# Shaping a minibinder against GbsR

The target is GbsR, a MarR-family DNA-binding transcriptional regulator from Microbacteriaceae: MTPEANRLVEAFADAGFPRMPAAALVAVLTSESSALTAAELATELEVSPAAVSGAVRYLQTVGMMTRQRVAGDRRYVYELPEHAWYAASVNNQALYERLASVAETTAASLDVPAARERVLDMAGFFRFVQRRIPDLLDEWNAQRS

The starting design is a 66-residue minibinder: ESRAFREALRFLQRNGFFDDDFVDLAREYYEGDEGEREFLREFVELFEADDDEEYAEFFRELLRRL

Backbone model:
């Protein structure tokens, strides 16, 4: 990959995204075809088939990669689904919901009122963000049209 | 190729980790006894990183038989 593409990978990693999945995602994003086979990913990333399998499995699980059968071929191509950023946002929504829920339970067990209030404030913020994600995505999609 | 290697490929395919093209790619990439050991080691590491201990132990056992 180019130095510029590698900088994007590092930005994803710095944000907490696993590096090998980030590299696979960036390889697809920056490719001419916007779709790569397993062999092309292995070549582009200079990694083993096992590493590619782990990376694309992660991306598929979080909704940021799909595979399509190449017509007349046994091979699959891996590509970004049309609604990848929505899927990524839904996954973050589940994370925020879990954090808020655990925080609320934790706060109920705290004896110090100031600590309880700080934890509940954090939970309230995560629930606020969680509720607003669908509206933000609707706004984004309206701008793209 | 060894029985352990074929068993690993079948396991990965059945459990959704490999499609037919990954099976073909692995057969081309992991050549000979050392290639097959590398393959099994890599999956032990991948499953350990994912906390999939049952899968990791399965691949460790295949590696011991190889």
């Amino acid at each position: 990959m180019t130095p510029e593409a590698n900088r994007l990978v590092e930005a994803f990693a710095d944000a907490g995204f696993p590096r090998m999945p980030a590299a696979a995602l960036v390889a697809v994003l920056t490719s001419e075809s916007s779709a790569l086979t397993a062999a092309e990913l292995a070549t582009e990333l200079e990694v083993s088939p096992a590493a590619v399998s782990g990376a694309v499995r992660y991306l598929q699980t979080v909704g940021m990669m799909t595979r399509q059968r190449v017509a007349g071929d046994r091979r699959y191509v891996y590509e970004l689904p049309e609604h990848a950023w929505y899927a990524a946002s839904v996954n973050n929504q589940a994370l925020y919901e879990r954090l808020a829920s655990v925080a609320e339970t934790t706060a109920a067990s705290l004896d110090v009122p100031a600590a309880r209030e700080r934890v509940l404030d954090m939970a309230g913020f995560f629930r606020f963000v969680q509720r607003r994600i669908p509206d933000l995505l609707d706004e984004w999609n309206a701008q793209r049209s | 190729e060894s029985r352990a290697f074929r068993e690993a490929l079948r396991f990965l395919q059945r459990n959704g980790f490999f499609d037919d093209d990954f099976v073909d790619l692995a057969r081309e990439y992991y050549e000979g006894d050392e290639g097959e050991r590398e393959f099994l080691r890599e999956f032990v590491e991948l499953f350990e990183a994912d906390d999939d201990e049952e899968y990791a132990e399965f691949f460790r056992e295949l590696l011991r038989r190889l």

The site combines a helical face of the target, including A38, P49, A50, S53 and R57, with strands and a loop bearing R67, R74, R75, Y76 and Y78. All structures and effects of sequence changes here come from computation, not experiment. Each mutant is built on the best design so far, the incumbent, and compared with it. Replacements always refer to the binder.

## The first loop and helix 2

Q: What follows from F17D in the first loop and L46M in helix 3?

A: Predicted affinity is lower. F17 lies against target R57 and hydrogen-bonds through its backbone to S53, whereas D17 bonds to R67 instead. Residue 46 moves from target A50 to S53 and G54. Losing the aromatic cover on the arginine may be the cost, though either replacement could be responsible.

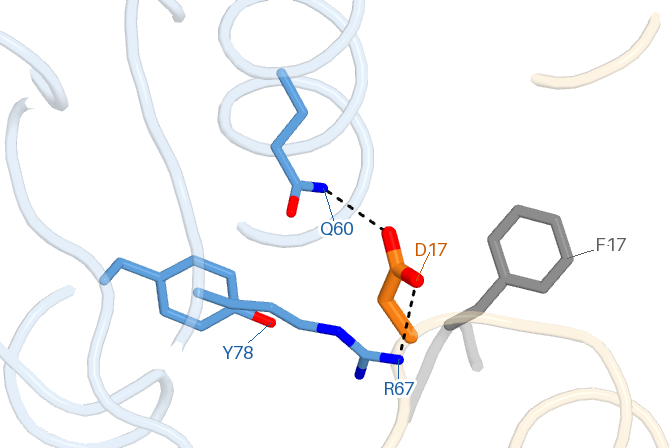
F17D near target Q60, R67 and Y78, with the old side chain gray, the new one orange and target residues blue. Here and below, any dashes link polar atoms that lie close in one sampled model; the text follows the consensus of the predictions, so the two can differ.

Q: How do D21E and D24R fare in helix 2?

A: They are predicted to be deleterious. E21 still touches target R75 but lacks D21's hydrogen bond to the Y76 backbone. R24 gives up a salt bridge to target R74, and binder D19 loses its bridge to R67. A positive charge probably suits this arginine-rich patch poorly.

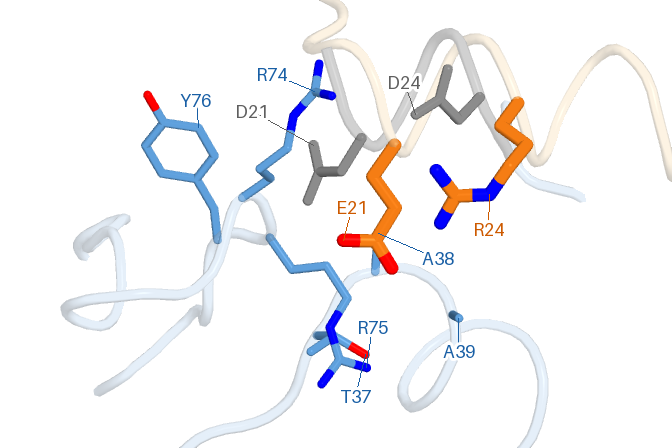
D21E and D24R with target A38, R74, R75 and Y76.

Q: What about D21M with E42Y in helix 3?

A: This mutant is far less likely to bind, by the model. It removes two carboxylates, which hydrogen-bond to the target's Y76 backbone and S48 respectively. No reliable arrangement of the complex emerges, so the new side chains' contacts are unknown.

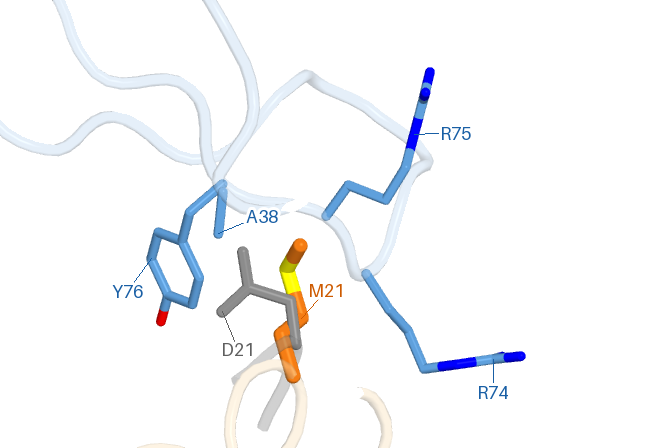
D21M with target A38, R74, R75 and Y76.

Q: What happens when helix 2 takes F22E and L25Y?

A: Predicted affinity falls. F22 rests on target A38, V52, S53 and Y78. Of these, E22 keeps only A38, and it pairs with R67 as binder D19 loses that partner. Y25 keeps target A39 and P49 but trades A38 for A42. The new salt bridge apparently cannot repay the lost nonpolar packing.

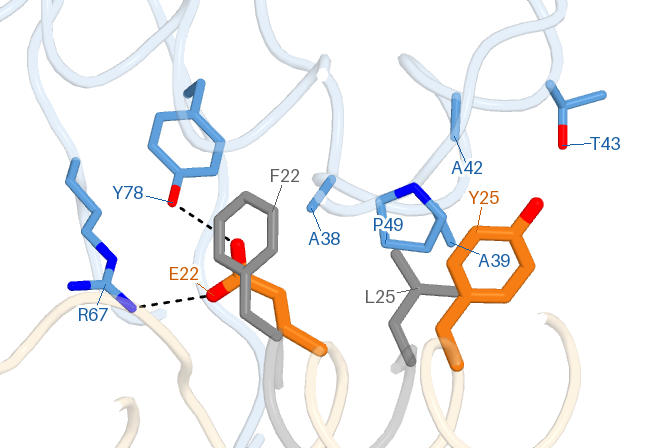
F22E and L25Y among target A38, A39, A42, P49, R67 and Y78.

Q: How does the model treat D19E in the loop with Y29I in helix 2?

A: The pair is predicted to be strongly deleterious. In the incumbent, D19 engages target R67, Y76 and Y78, while Y29 lies over S48 and P49. The mutant has no trustworthy placement. Glutamate preserves the charge, so its extra length, the missing tyrosine ring, or both may matter.

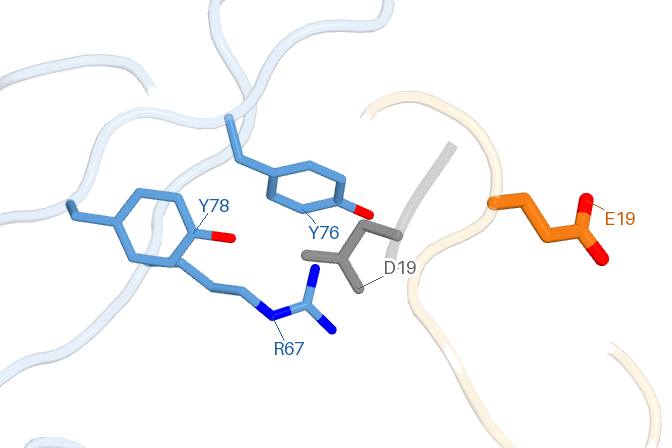
D19E, overlaid on the incumbent's pose, with target R67, Y76 and Y78.

Q: What comes of F22M together with D51G, just beyond helix 3?

A: Predicted affinity is higher, and this mutant becomes the incumbent. M22 retains target A38 and V52, releases S53 and Y78, and reaches P49. The binder's loop also shifts: D19 leaves target R67 for R75 and the Y76 backbone, while G16 bonds to R67. Flexible, nonpolar methionine may fit this surface better. Residue 51 has no lasting target contact in either form, but could contribute indirectly.

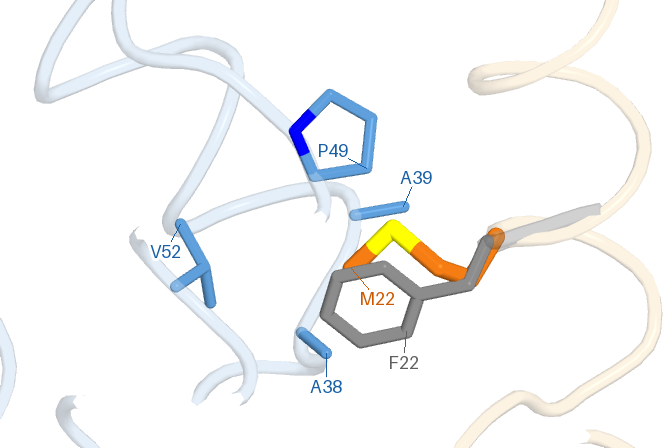
F22M with target A38, A39, P49 and V52.

## Helix 3 at position 42, and the loop

Q: What do F17W and E42D do?

A: They are predicted to be neutral, so the incumbent stays. W17 keeps the contact with target R57 and adds S53. D42 still touches target A50 but loses E42's hydrogen bond to S48. That bond may be dispensable when the charge remains, or the tryptophan may offset its loss.

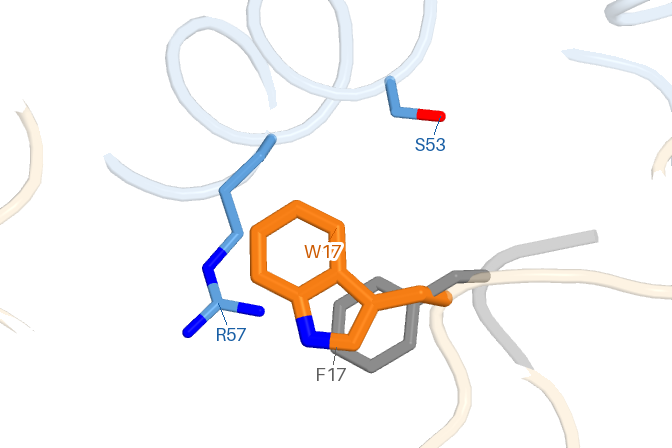
F17W with target S53 and R57.

Q: And D19Y combined with E42I?

A: Predicted affinity is much lower. D19's contacts with target R75 and Y76, and E42's with S48 and A50, give way to a complex the model cannot settle. Removing two negative charges beside a basic site is a plausible cause.

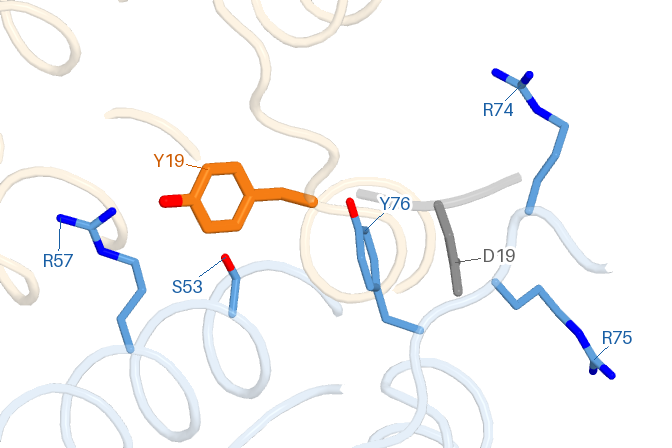
D19Y, overlaid on the incumbent's pose, with target R57, R74, R75 and Y76.

Q: How does D20F, at the start of helix 2, fare with E42T?

A: The combination is predicted to be strongly deleterious. F20 leans on target R74 where D20 forms a salt bridge. T42 keeps target A50 without bonding to S48, and binder Y30 loses its hydrogen bond to the A50 backbone. Nonpolar contact seems a poor substitute for these polar links.

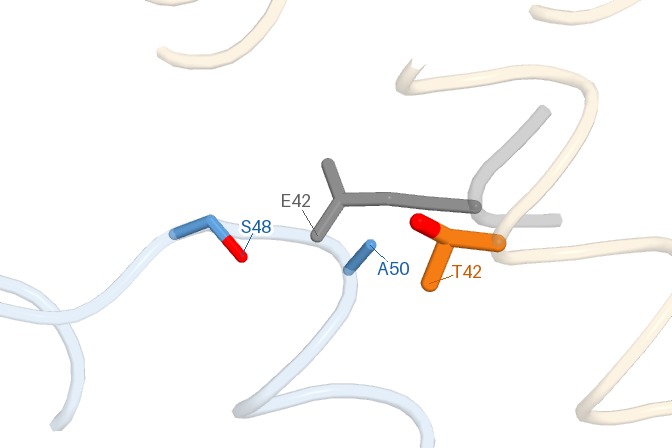
E42T with target S48 and A50.

Q: What if D19Y is paired with E42S?

A: Binding is far less likely, by the model. Y19 trades target R75 for R67, to which it hydrogen-bonds, and stays against Y76. The short S42 only grazes target A50 and has no bond to S48, while binder M22 and A26 come off P49. The tyrosine's new contacts evidently do not make up for these losses.

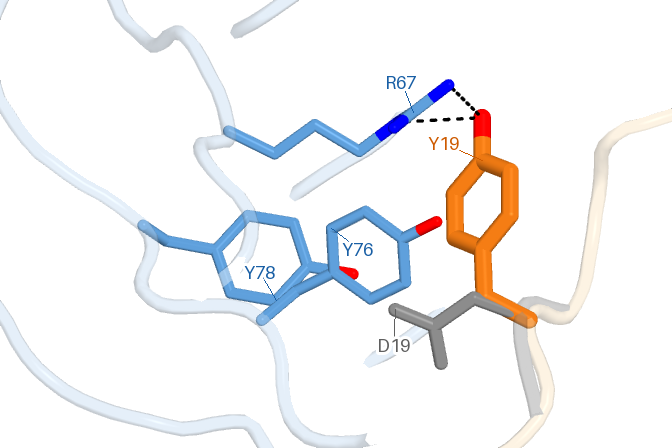
D19Y with target R67, Y76 and Y78.

Q: What results from D19E with E42K?

A: Predicted affinity drops sharply, and no dependable binding geometry appears. The replacements lengthen the residue facing target R75 and Y76 and reverse the charge beside S48. Among mutants at position 42, only the one retaining an acid holds level. This suggests that charge matters, although each carries a second change.

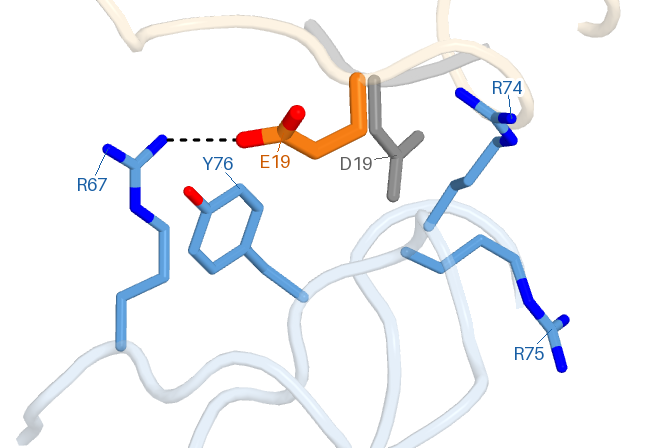
D19E with target R67, R74, R75 and Y76.

## Along the target's helical face and back to the loop

Q: What is the effect of A26L in helix 2 and D52W after helix 3?

A: It is predicted to be strongly deleterious. In the incumbent, the small A26 sits against target P49 and D52 forms a salt bridge with R57. The mutant cannot be placed with confidence. Leucine may crowd the proline, and tryptophan cannot supply the charge pairing.

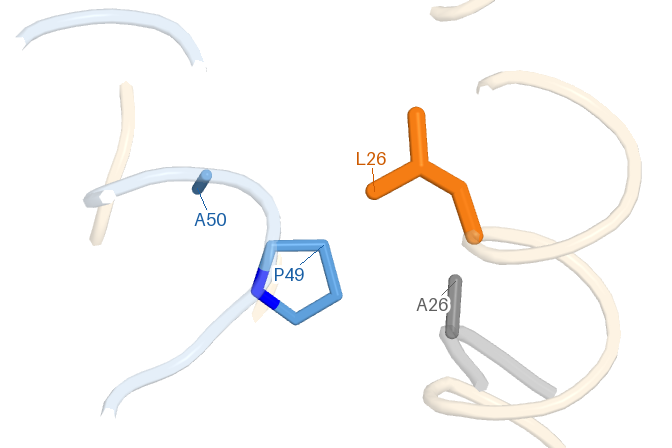
A26L with target P49 and A50.

Q: How does F17W fare alongside D50Q in helix 3?

A: This pair is predicted to be beneficial and joins the incumbent. W17 rests on target R57 and gains a backbone hydrogen bond to S53. Q50 surrenders D50's salt bridge to R57 and finds no stable partner, but the backbones of binder N15 and G16 now bond to that arginine. Removing the acid may free R57 to engage the loop, though neither replacement is tested alone.

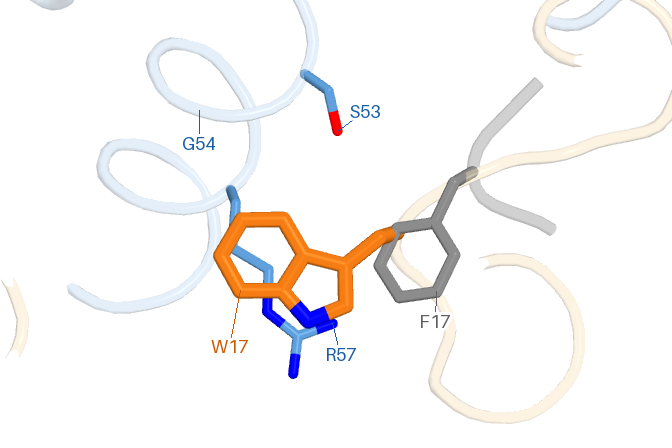
F17W with target S53, G54 and R57.

Q: What do F18M in the loop and L46V in helix 3 bring?

A: The mutant is more likely to bind, by the model, and becomes the incumbent. Both new residues make lighter contact: M18 brushes target P49 and S53 where F18 presses on S53, and V46 skims A50 and G54 where L46 packs against them. Meanwhile, binder F43 reaches target S53 and Q50 hydrogen-bonds to the G54 backbone. Less bulk may let helix 3 settle more favorably.

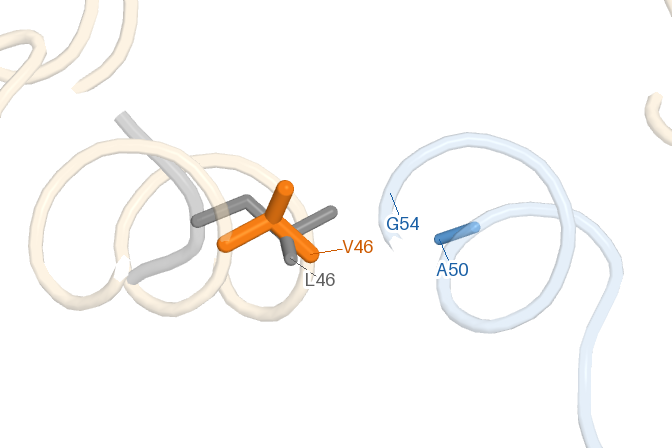
L46V with target A50 and G54.

Q: What about D24N with Q50R?

A: Predicted affinity is lower. N24 loses the salt bridge to target R74. Where Q50 bonds to the target's G54 backbone and touches Y58, R50 brings a positive charge close to R57. Both changes probably worsen the electrostatic match.

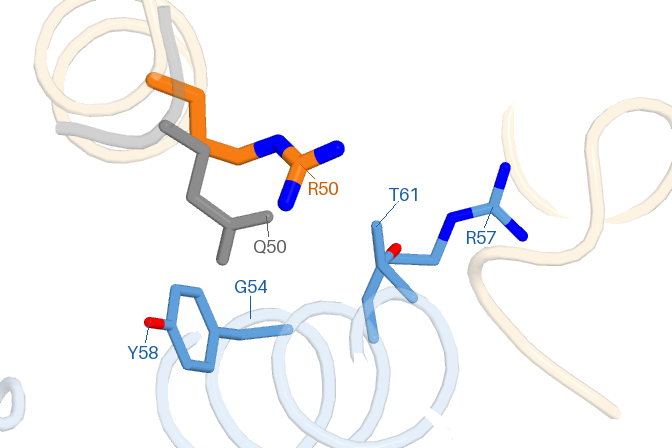
Q50R with target G54, R57, Y58 and T61.

Q: What happens with two tryptophans, G16W and V46W?

A: They are predicted to be strongly deleterious. W16 keeps the glycine's backbone bond to target R57. W46 presses on target G54, while the links from binder F43 to S53 and from Q50 to G54 disappear. The large ring may prop helix 3 away, although replacing glycine could also strain the loop.

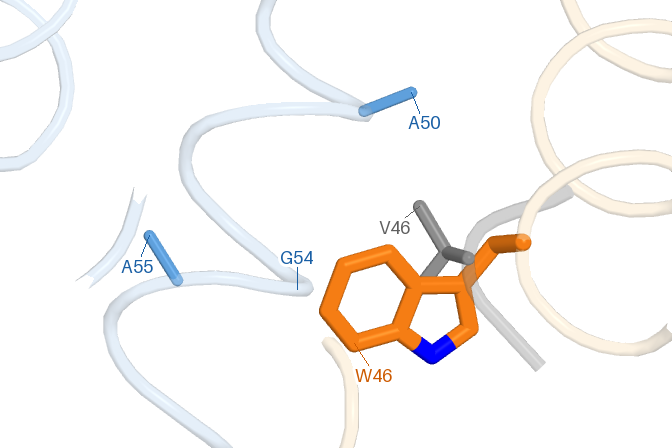
V46W with target A50, G54 and A55.

Q: How do the neighboring replacements D19L and D20M fare?

A: Binding is much less likely, by the model, and no convincing complex forms. In this incumbent, D19 again has a salt bridge to target R67 and lies against Y76, while D20 has only slight contact with R74. Two nonpolar side chains would leave these arginines with fewer charge partners.

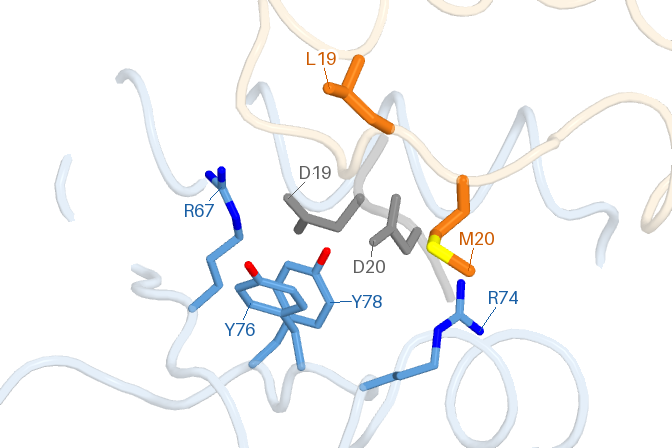
D19L and D20M, overlaid on the incumbent's pose, with target R67, R74, Y76 and Y78.

## The whole interface

The best design carries F17W, F18M, F22M, L46V, D50Q and D51G: ESRAFREALRFLQRNGWMDDDMVDLAREYYEGDEGEREFLREFVEVFEAQGDEEYAEFFRELLRRL

Its interface is modelled with confidence, and its predicted affinity is far higher than that of the starting design.

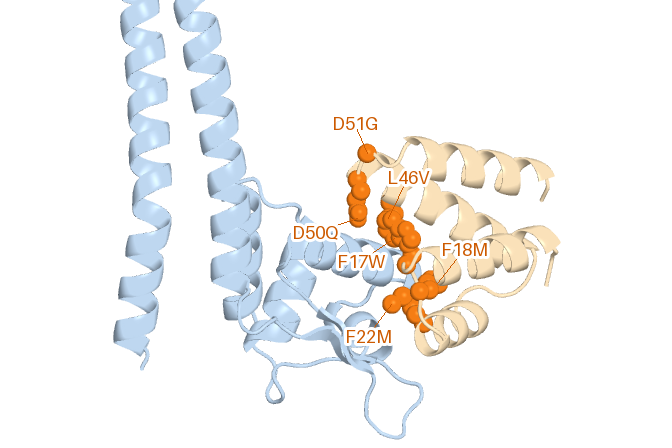
The final complex, with the target pale blue, the binder pale orange and side chains that differ from the start as orange spheres.

Because replacements come in pairs, the preferences of individual positions are inferences. Toward the target's strands and loop, the predictions favor aspartates at binder positions 19, 21 and 24, facing R67, R75 and Y76, and R74 respectively. Every mutant that alters these or D20 fares worse.

On the helical face, they favor nonpolar packing, with binder M22 on target A38, S53 and Y78, L25 on A39 and P49, and F43 on A50 and S53. Binder Y29, Y30 and an acid at 42 cover the target's S48 to A50 stretch. Target R57 appears best served by an aromatic residue at binder 17, backbone bonds from 15 and 16, and a neutral, polar glutamine nearby at 50.

The predictions argue against positive charge at binder positions 24, 42 and 50, acids at 17 and 22, and added bulk at 16, 26 and 46, where glycine, alanine and valine appear to leave room for a close fit.